Interviewer: The target is a bacterial antitoxin Xre/MbcA/ParS-like toxin-binding domain-containing protein, with this sequence: MPLEDEYPGDADWQSTVELYKEDYLDEDAHTLAQALGGDLDLAVVLRGRRGLKEGLWWIERKVPALDNVRPVDCLEDPRLIRRLRTALMSMP

The starting binder is a nanobody, numbered sequentially along its chain: QVQLQESGGGLVQAGGSLRLSCAASGFTVSDYTMGWYRQAPGKEREFVAAILSHGITVYADSVKGRFTISRDNAKNTVYLQMNSLKPEDTAVYYCAAPDTEDEEFEPYWGQGTQVTVSS

The two are predicted to dock like this:
């Protein structure tokens, strides 16, 4: 099954976002949002999981969990956004 | 072997301009996110700017509108054009590239180039 079919829903995504905002809504998150098409929610979760330097590198790699799609290429497709959110919520 | 060689630093008066260069070897700069960071004495290294492989540029708030990151793929070189320089821009500036041969993320850094802005 594609990873986006395992998406637990917008309520779970927003709960994850709010948890990360407690510690990681900072200048680095806003910088990552610039690279993520202005999506601050994605940015704050990525900021907390990888930090700015690793995050800027990661968003351009073909990620196996995303079926070798790059995170930056997910931003304009609602199905790929769900895939990216699911990966961020389920990966260590 | 990845190598990064920064140049272009120096002493400049406030309001002046400098252009930093980061010549890379061992990989193709246009395939990866390339970044500039800086470190003032007694402070932690901070992000300045990055250019993504597909050309999006991102900047720290403190430099946005004054600094421009760019690259020349034929020369395998990344630049930082610094305009309207302020004394608070005084720092050692480092070029950063990802470690493409190590599965554990650890950036490669250049040796740094000193920028000193006098009032």
């Amino acid at each position: 099954m594609p990873l986006e079919d395992e998406y637990p829903g917008d309520a779970d995504w927003q709960s994850t976002v709010e948890l990360y905002k407690e510690d990681y809504l900072d200048e680095d998150a806003h910088t990552l949002a610039q690279a993520l098409g202005g999506d601050l929610d994605l940015a704050v979760v990525l900021r907390g999981r990888r930090g700015l330097k690793e995050g800027l590198w990661w968003i351009e790699r073909k990620v196996p969990a995303l079926d070798n799609v790059r995170p930056v290429d997910c931003l304009e497709d609602p199905r790929l956004i769900r895939r990216l959110r699911t990966a961020l919520m389920s990966m260590p | 072997q990845v190598q990064l060689q920064e140049s272009g630093g120096g002493l400049v008066q406030a309001g002046g301009s400098l252009r930093l260069s980061c010549a890379a070897s061992g990989f193709t700069v246009s395939d990866y996110t390339m970044g500039w960071y800086r470190q003032a004495p007694g402070k932690e290294r901070e992000f300045v700017a990055a250019i993504l492989s597909h050309g999006i540029t991102v900047y720290a708030d403190s430099v946005k509108g004054r600094f421009t990151i760019s690259r020349d793929n034929a020369k395998n070189t990344v630049y930082l054009q610094m305009n309207s320089l302020k004394p608070e821009d005084t720092a050692v500036y480092y070029c950063a590239a990802p470690d493409t041969e190590d599965e554990e993320f650890e950036p490669y850094w250049g040796q740094g180039t000193q920028v000193t802005v006098s009032s």

Designer: All the structures and binding outcomes here are computed predictions, not measurements.

Interviewer: The binder's T100, in CDR3, has no stable contact with the target. Does T100P strengthen or weaken the complex?

Designer: It strengthens the predicted complex greatly, and this design becomes the reference. P100 rests against the target's E60, and the backbones of binder D99 and D102 gain hydrogen bonds to target W57 and R61, respectively, though some bonds elsewhere are lost. Proline probably stiffens the loop in a shape that fits.

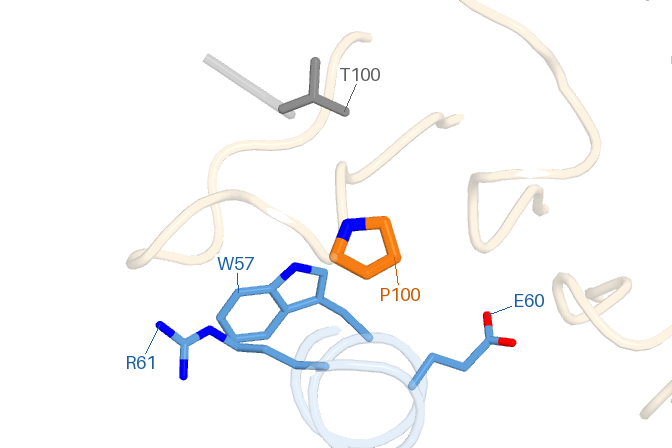
T100P near target W57, E60 and R61, with the old side chain in gray overlaid on the new pose, the new one in orange and target residues in blue. Each close-up shows one of several predicted models, with close polar atoms joined by dashes; the discussion ignores those that don't recur across predictions.

Interviewer: In CDR2, I56 only grazes the target's Q34. Does I56R make this binder stickier?

Designer: No, it is predicted to be less sticky, so I56 stays. Arginine lies against target A35 and hydrogen-bonds to its backbone, but binder H54, V58 and D99 lose their respective contacts with target V72, L56 and W57. Those losses may outweigh the gains.

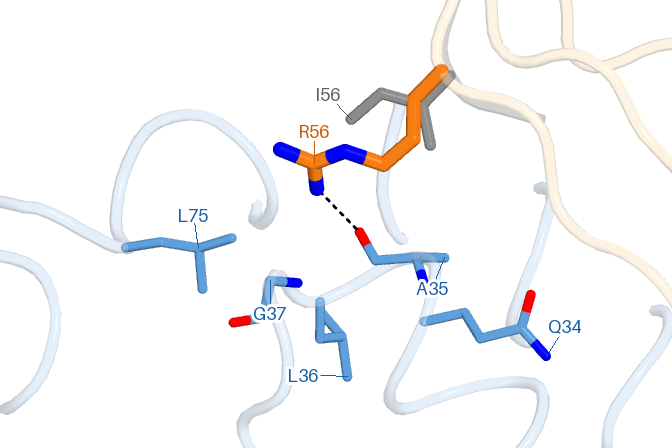
I56R with target Q34, A35, L36 and G37.

Interviewer: The binder's D102 hydrogen-bonds through its backbone to target R61. So if I introduce D102E, does binding go down?

Designer: No, predicted binding holds steady, and the reference is unchanged. Glutamate keeps the same bond and charge, and a backbone contact presumably depends little on side-chain length.

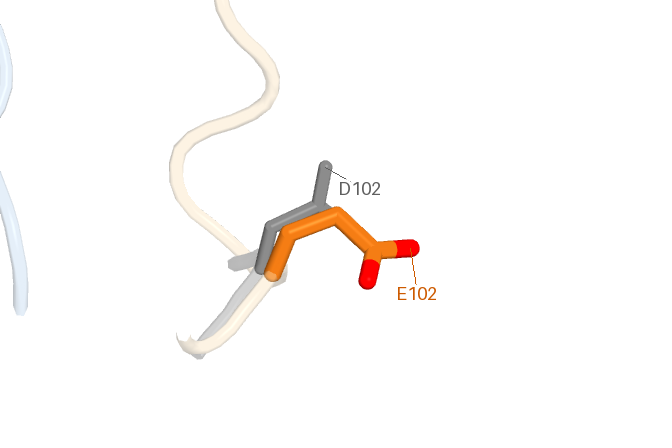
The binder's D102E change in close-up.

Interviewer: The binder's L52, in CDR2, leans on target E60. Does L52Q strengthen or weaken the complex?

Designer: It weakens the modelled complex sharply. Glutamine touches target A35 and E60, but binder T33 slips off target L56, and binder H54 off target V72. A polar amide is probably a poor substitute for leucine beside this partly nonpolar surface.

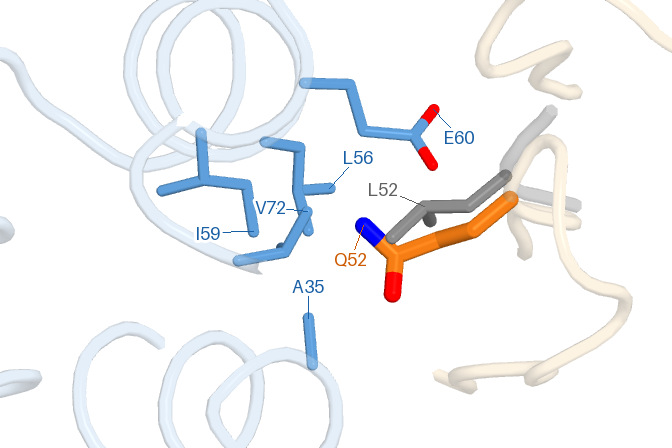
The binder's L52Q with target A35, L56, E60 and V72.

Interviewer: Our P100 sits against target E60. Does P100N make the binder stickier?

Designer: No, less sticky in the prediction, so proline stays. Asparagine only brushes target W57, E60 and R61. Like the original threonine, it lacks the ring that may both brace the loop and supply packing.

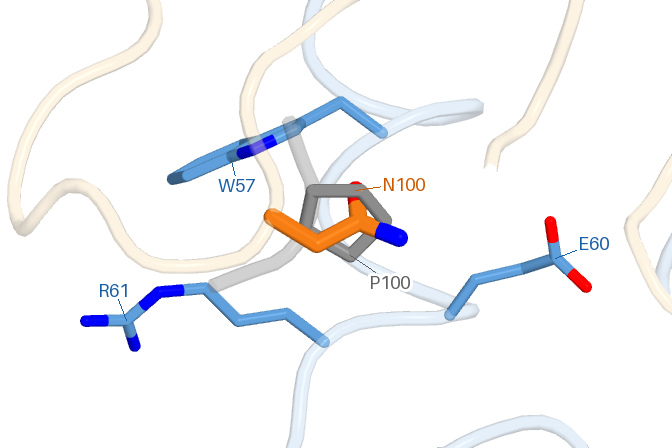
P100N with target W57, E60 and R61.

Interviewer: Binder Y32 skims target E60, while binder H54 hydrogen-bonds to that glutamate and touches target V72. In CDR3, P98 rests on target W57 and D99 makes a backbone bond to it. Do Y32V, H54Y, P98G and D99N together strengthen or weaken the complex?

Designer: They are predicted to weaken it greatly. V32 remains marginal, and Y54 keeps target V72 but loses the hydrogen bond. G98 hardly reaches target W57, and N99 has no lasting contact. A looser CDR3 could contribute, but no single change can be blamed.

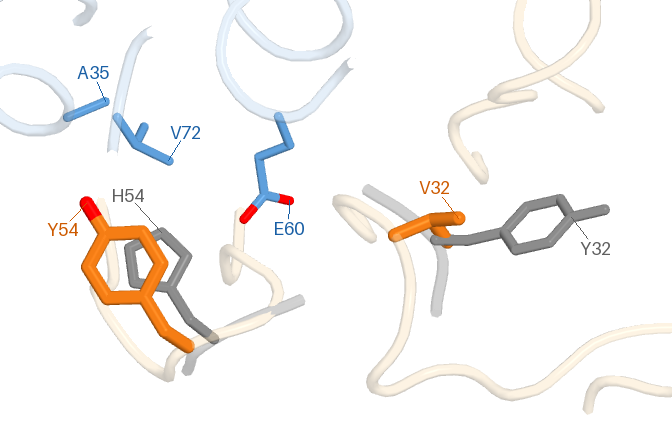
H54Y and Y32V with target A35, E60 and V72.

Interviewer: Take binder H54 alone, with its contacts to target E60 and V72. If I introduce H54T, does binding go down?

Designer: No, computed binding stays about level, and the reference keeps histidine. Threonine only grazes target E60 and R70, and binder P100 loses its packing against that glutamate. The contacts don't explain the tolerance, though histidine seems dispensable.

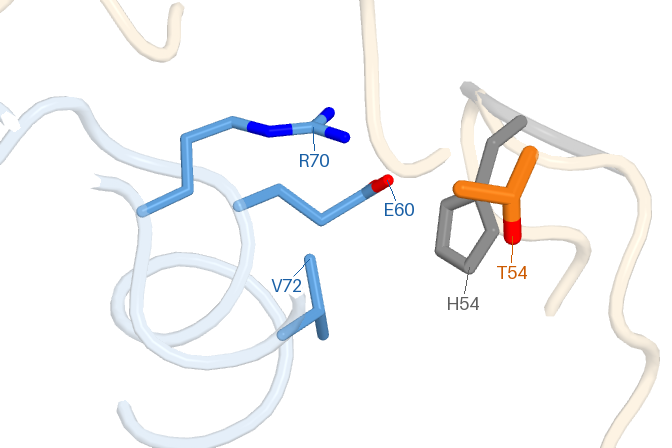
H54T with target E60, R70 and V72.

Interviewer: T57, in CDR2, scarcely meets target Q34. Does T57P strengthen or weaken the complex?

Designer: It weakens the predicted complex. Proline is just as peripheral, but its neighbours H54 and V58 lose contact with target V72 and L56, respectively. Here the ring may force an unsuitable backbone shape.

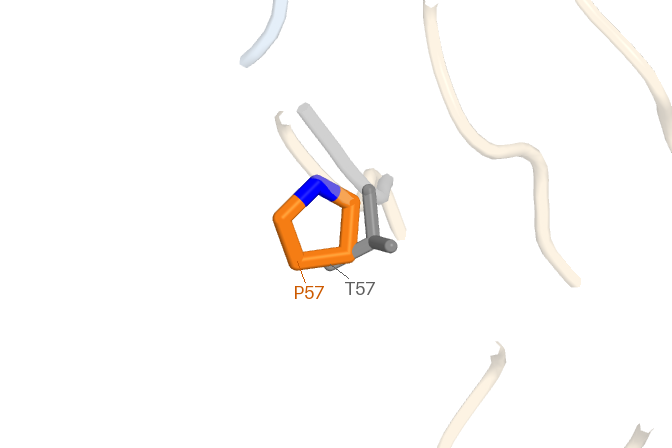
The binder's T57P change in close-up.

Interviewer: Binder L52 touches target E60, and binder S53 hydrogen-bonds to it. The backbones of binder Y59 and D102 bond to target Q34 and R61. Do L52G, S53N, Y59R and D102N make the binder stickier?

Designer: No, it is expected to be far less sticky. No reliable bound arrangement emerges, so there are no new contacts to interpret. Removing the leucine is a plausible cause, given L52Q, but this design doesn't isolate it.

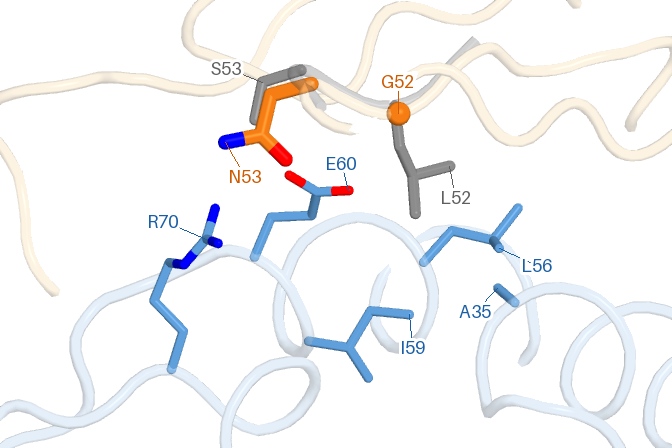
The binder's S53N and L52G with target A35, L56, E60 and R70.

Interviewer: Binder H54 contacts target E60 and V72, binder I56 brushes target Q34, and binder D102 bonds to target R61. P107, in CDR3, has no consistent partner. If I introduce H54I, I56R, D102E and P107M, does binding go down?

Designer: No, predicted binding goes up, and all four changes enter the reference. I54 covers target V72 and makes a backbone bond to target E60. R56 packs against target A35 and bonds to its backbone, M107 lies against target K53, and E102 just grazes target W57. The new nonpolar side chains may help, although some packing elsewhere is lost. Alone, I56R fares worse and D102E is neutral, so the gain probably involves the other changes or the combination.

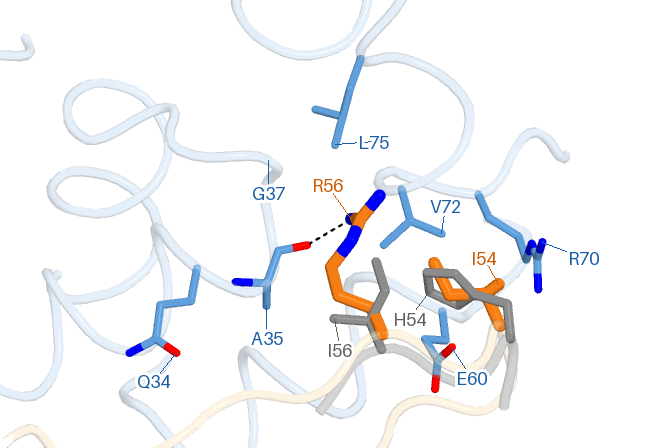
I56R and H54I with target Q34, A35, E60 and V72.

Interviewer: Binder S53 hydrogen-bonds to target E60 through both backbone and side chain. Does S53R strengthen or weaken the complex?

Designer: It does neither in the prediction, so serine stays. Arginine keeps the backbone bond and forms a salt bridge with target E60, but also presses against the target's positively charged R70. Attraction and repulsion may roughly cancel.

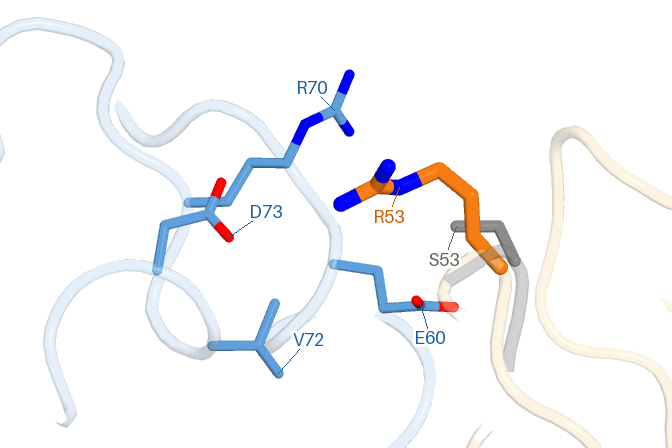
S53R with target E60, R70, V72 and D73.

Interviewer: Binder L52 now touches target A35 and E60, and binder S53 still bonds to the latter. Binder T57 and E103 only skim target Q34 and W57, respectively. Do L52D, S53T, T57V and E103D make the binder stickier?

Designer: No, far less sticky by prediction, and the binder cannot be placed on the target with confidence. An aspartate next to target E60 could be repelled, though the other changes may share the blame.

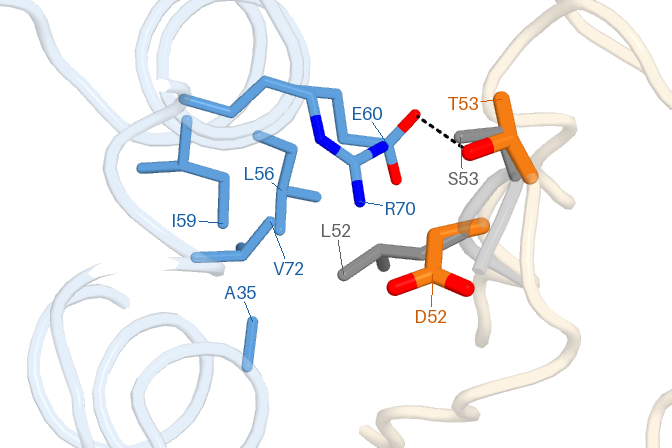
The binder's L52D and S53T with target A35, L56, E60 and R70.

Interviewer: Binder I54 contacts target E60 and V72, and binder R56 holds target A35. In this reference, P100 has no stable contact and E103 grazes target W57. If I introduce I54G, R56I, P100T and E103D, does binding go down?

Designer: Yes, modelled binding drops. G54 and I56 merely brush target E60 and Q34, while T100 and D103 gain nothing. Lost CDR2 packing and a more flexible CDR3 are both plausible causes, and they can't be separated here.

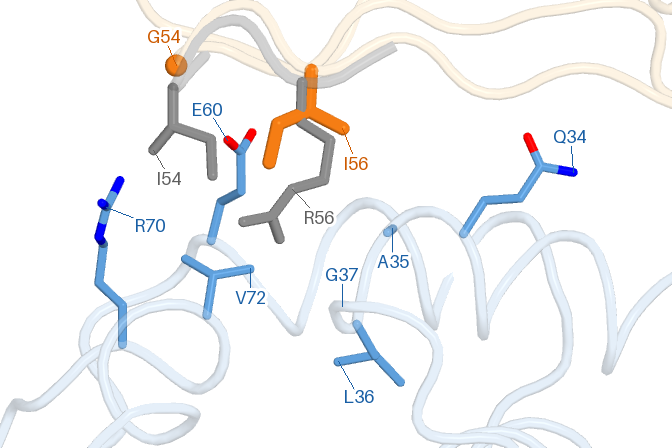
R56I and I54G with target Q34, A35, E60 and V72.

Interviewer: T33, in CDR1, hydrogen-bonds to target E60 and the backbone of target L56. Binder R56 holds target A35, binder V58 sits against target T31, Q34 and A35, and binder P98 rests on target W57. Do T33Y, R56Y, V58L and P98R strengthen or weaken the complex?

Designer: They weaken the computed complex greatly. Y33 touches target L56 without the threonine's hydrogen bonds, and Y56 hardly reaches target A35. L58 trades target T31 for L56, while R98 stays on target W57. Lost hydrogen bonds and added bulk may both matter.

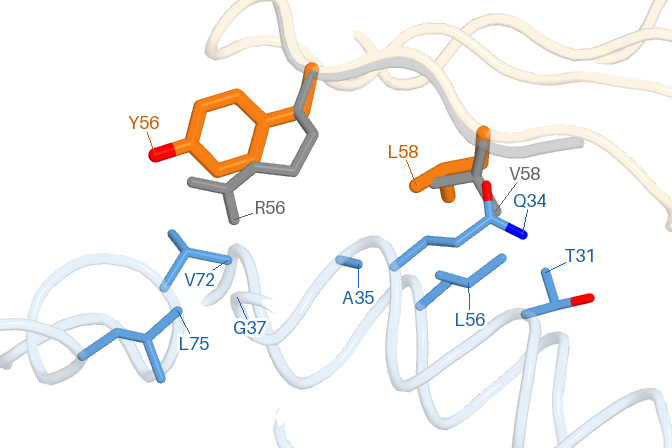
V58L and R56Y with target T31, Q34, A35 and L56.

Interviewer: Consider binder P98 alone, against target W57. Does P98A make the binder stickier?

Designer: Yes, it is predicted to be stickier, and this becomes the reference. Alanine keeps that contact, while binder T33 gains packing against target L56 and W57, and binder P100 returns to target E60. A small side chain without proline's constraint may let the loops settle closer.

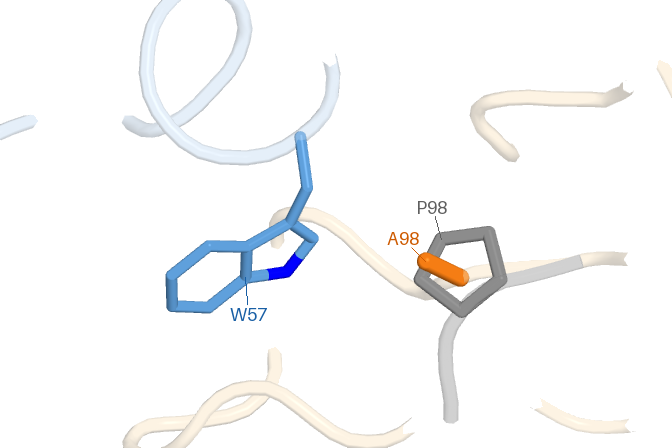
P98A with target W57.

Interviewer: Binder R56 bonds to target A35. In CDR3, E103 grazes target W57 and R61, E104 grazes that same tryptophan, and F105 spans target K53, E54 and W57. If I introduce R56K, E103H, E104S and F105S, does binding go down?

Designer: Yes, predicted binding drops. K56 touches target A35 without the hydrogen bond, H103 gains a bond to target R61, and S104 remains marginal. S105 keeps target E54 and W57 but loses target K53. Giving up the aromatic ring and the arginine's bond may cost more than the new bond returns.

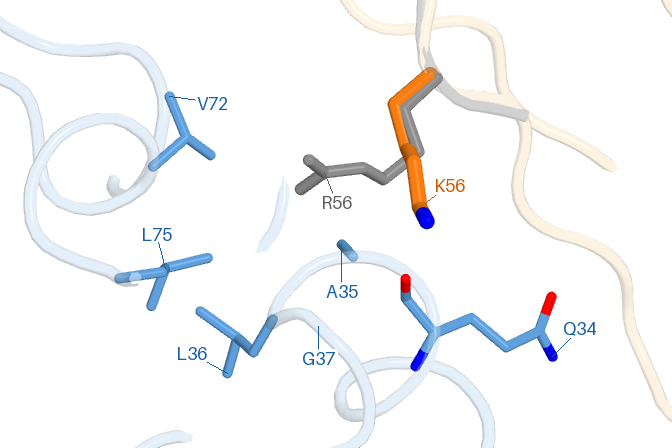
R56K with target Q34, A35, L36 and G37.

Interviewer: Which design comes out best overall?

Designer: The one carrying H54I, I56R, P98A, T100P, D102E and P107M. It is predicted to bind far better than the start, with a confidently modelled interface. Its sequence is: QVQLQESGGGLVQAGGSLRLSCAASGFTVSDYTMGWYRQAPGKEREFVAAILSIGRTVYADSVKGRFTISRDNAKNTVYLQMNSLKPEDTAVYYCAAADPEEEEFEMYWGQGTQVTVSS

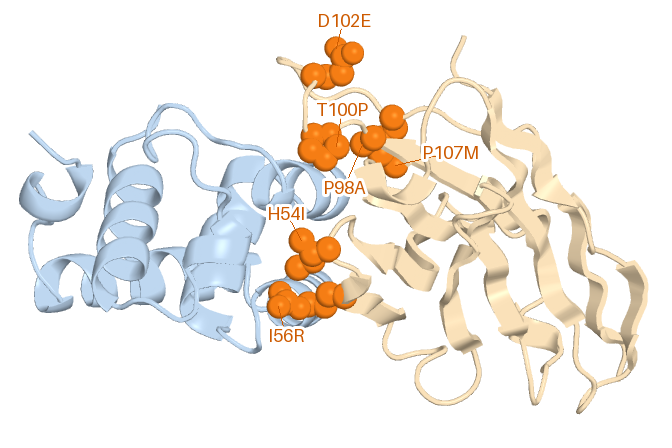
The whole final complex, with the target in pale blue, the binder in pale orange and side chains that differ from the start as orange spheres.

Interviewer: What does this target want from a binder?

Designer: The predictions favor hydrogen bonds to the target's E60, surrounded by nonpolar packing. On the binder, T33, S53 and the backbone at 54 supply the bonds, with leucine preferred at 52. Positions 53 and 54 tolerate some variety. In CDR3, the clearest preferences are proline at 100 and alanine at 98, which accompany backbone bonds to target W57 and R61.

The favored design also covers target K53 with the binder's aromatic or nonpolar Y37, F105, M107 and W109. Binder F47 and V58 pack around target T31, and binder R56 reaches target A35, although that arginine is favored only alongside other changes. These roles rest on contacts more than on isolated gains.

The predictions argue against glutamine at binder position 52, proline at 57 and giving up proline at 100. Less certainly, since the changes come in groups, they discourage glycine or aspartate at 52, glycine at 54 or 98, extra bulk at 33, 58 and 98, and losing the ring at 105. A new salt bridge to target E60 need not help when it brings a positive charge beside target R70.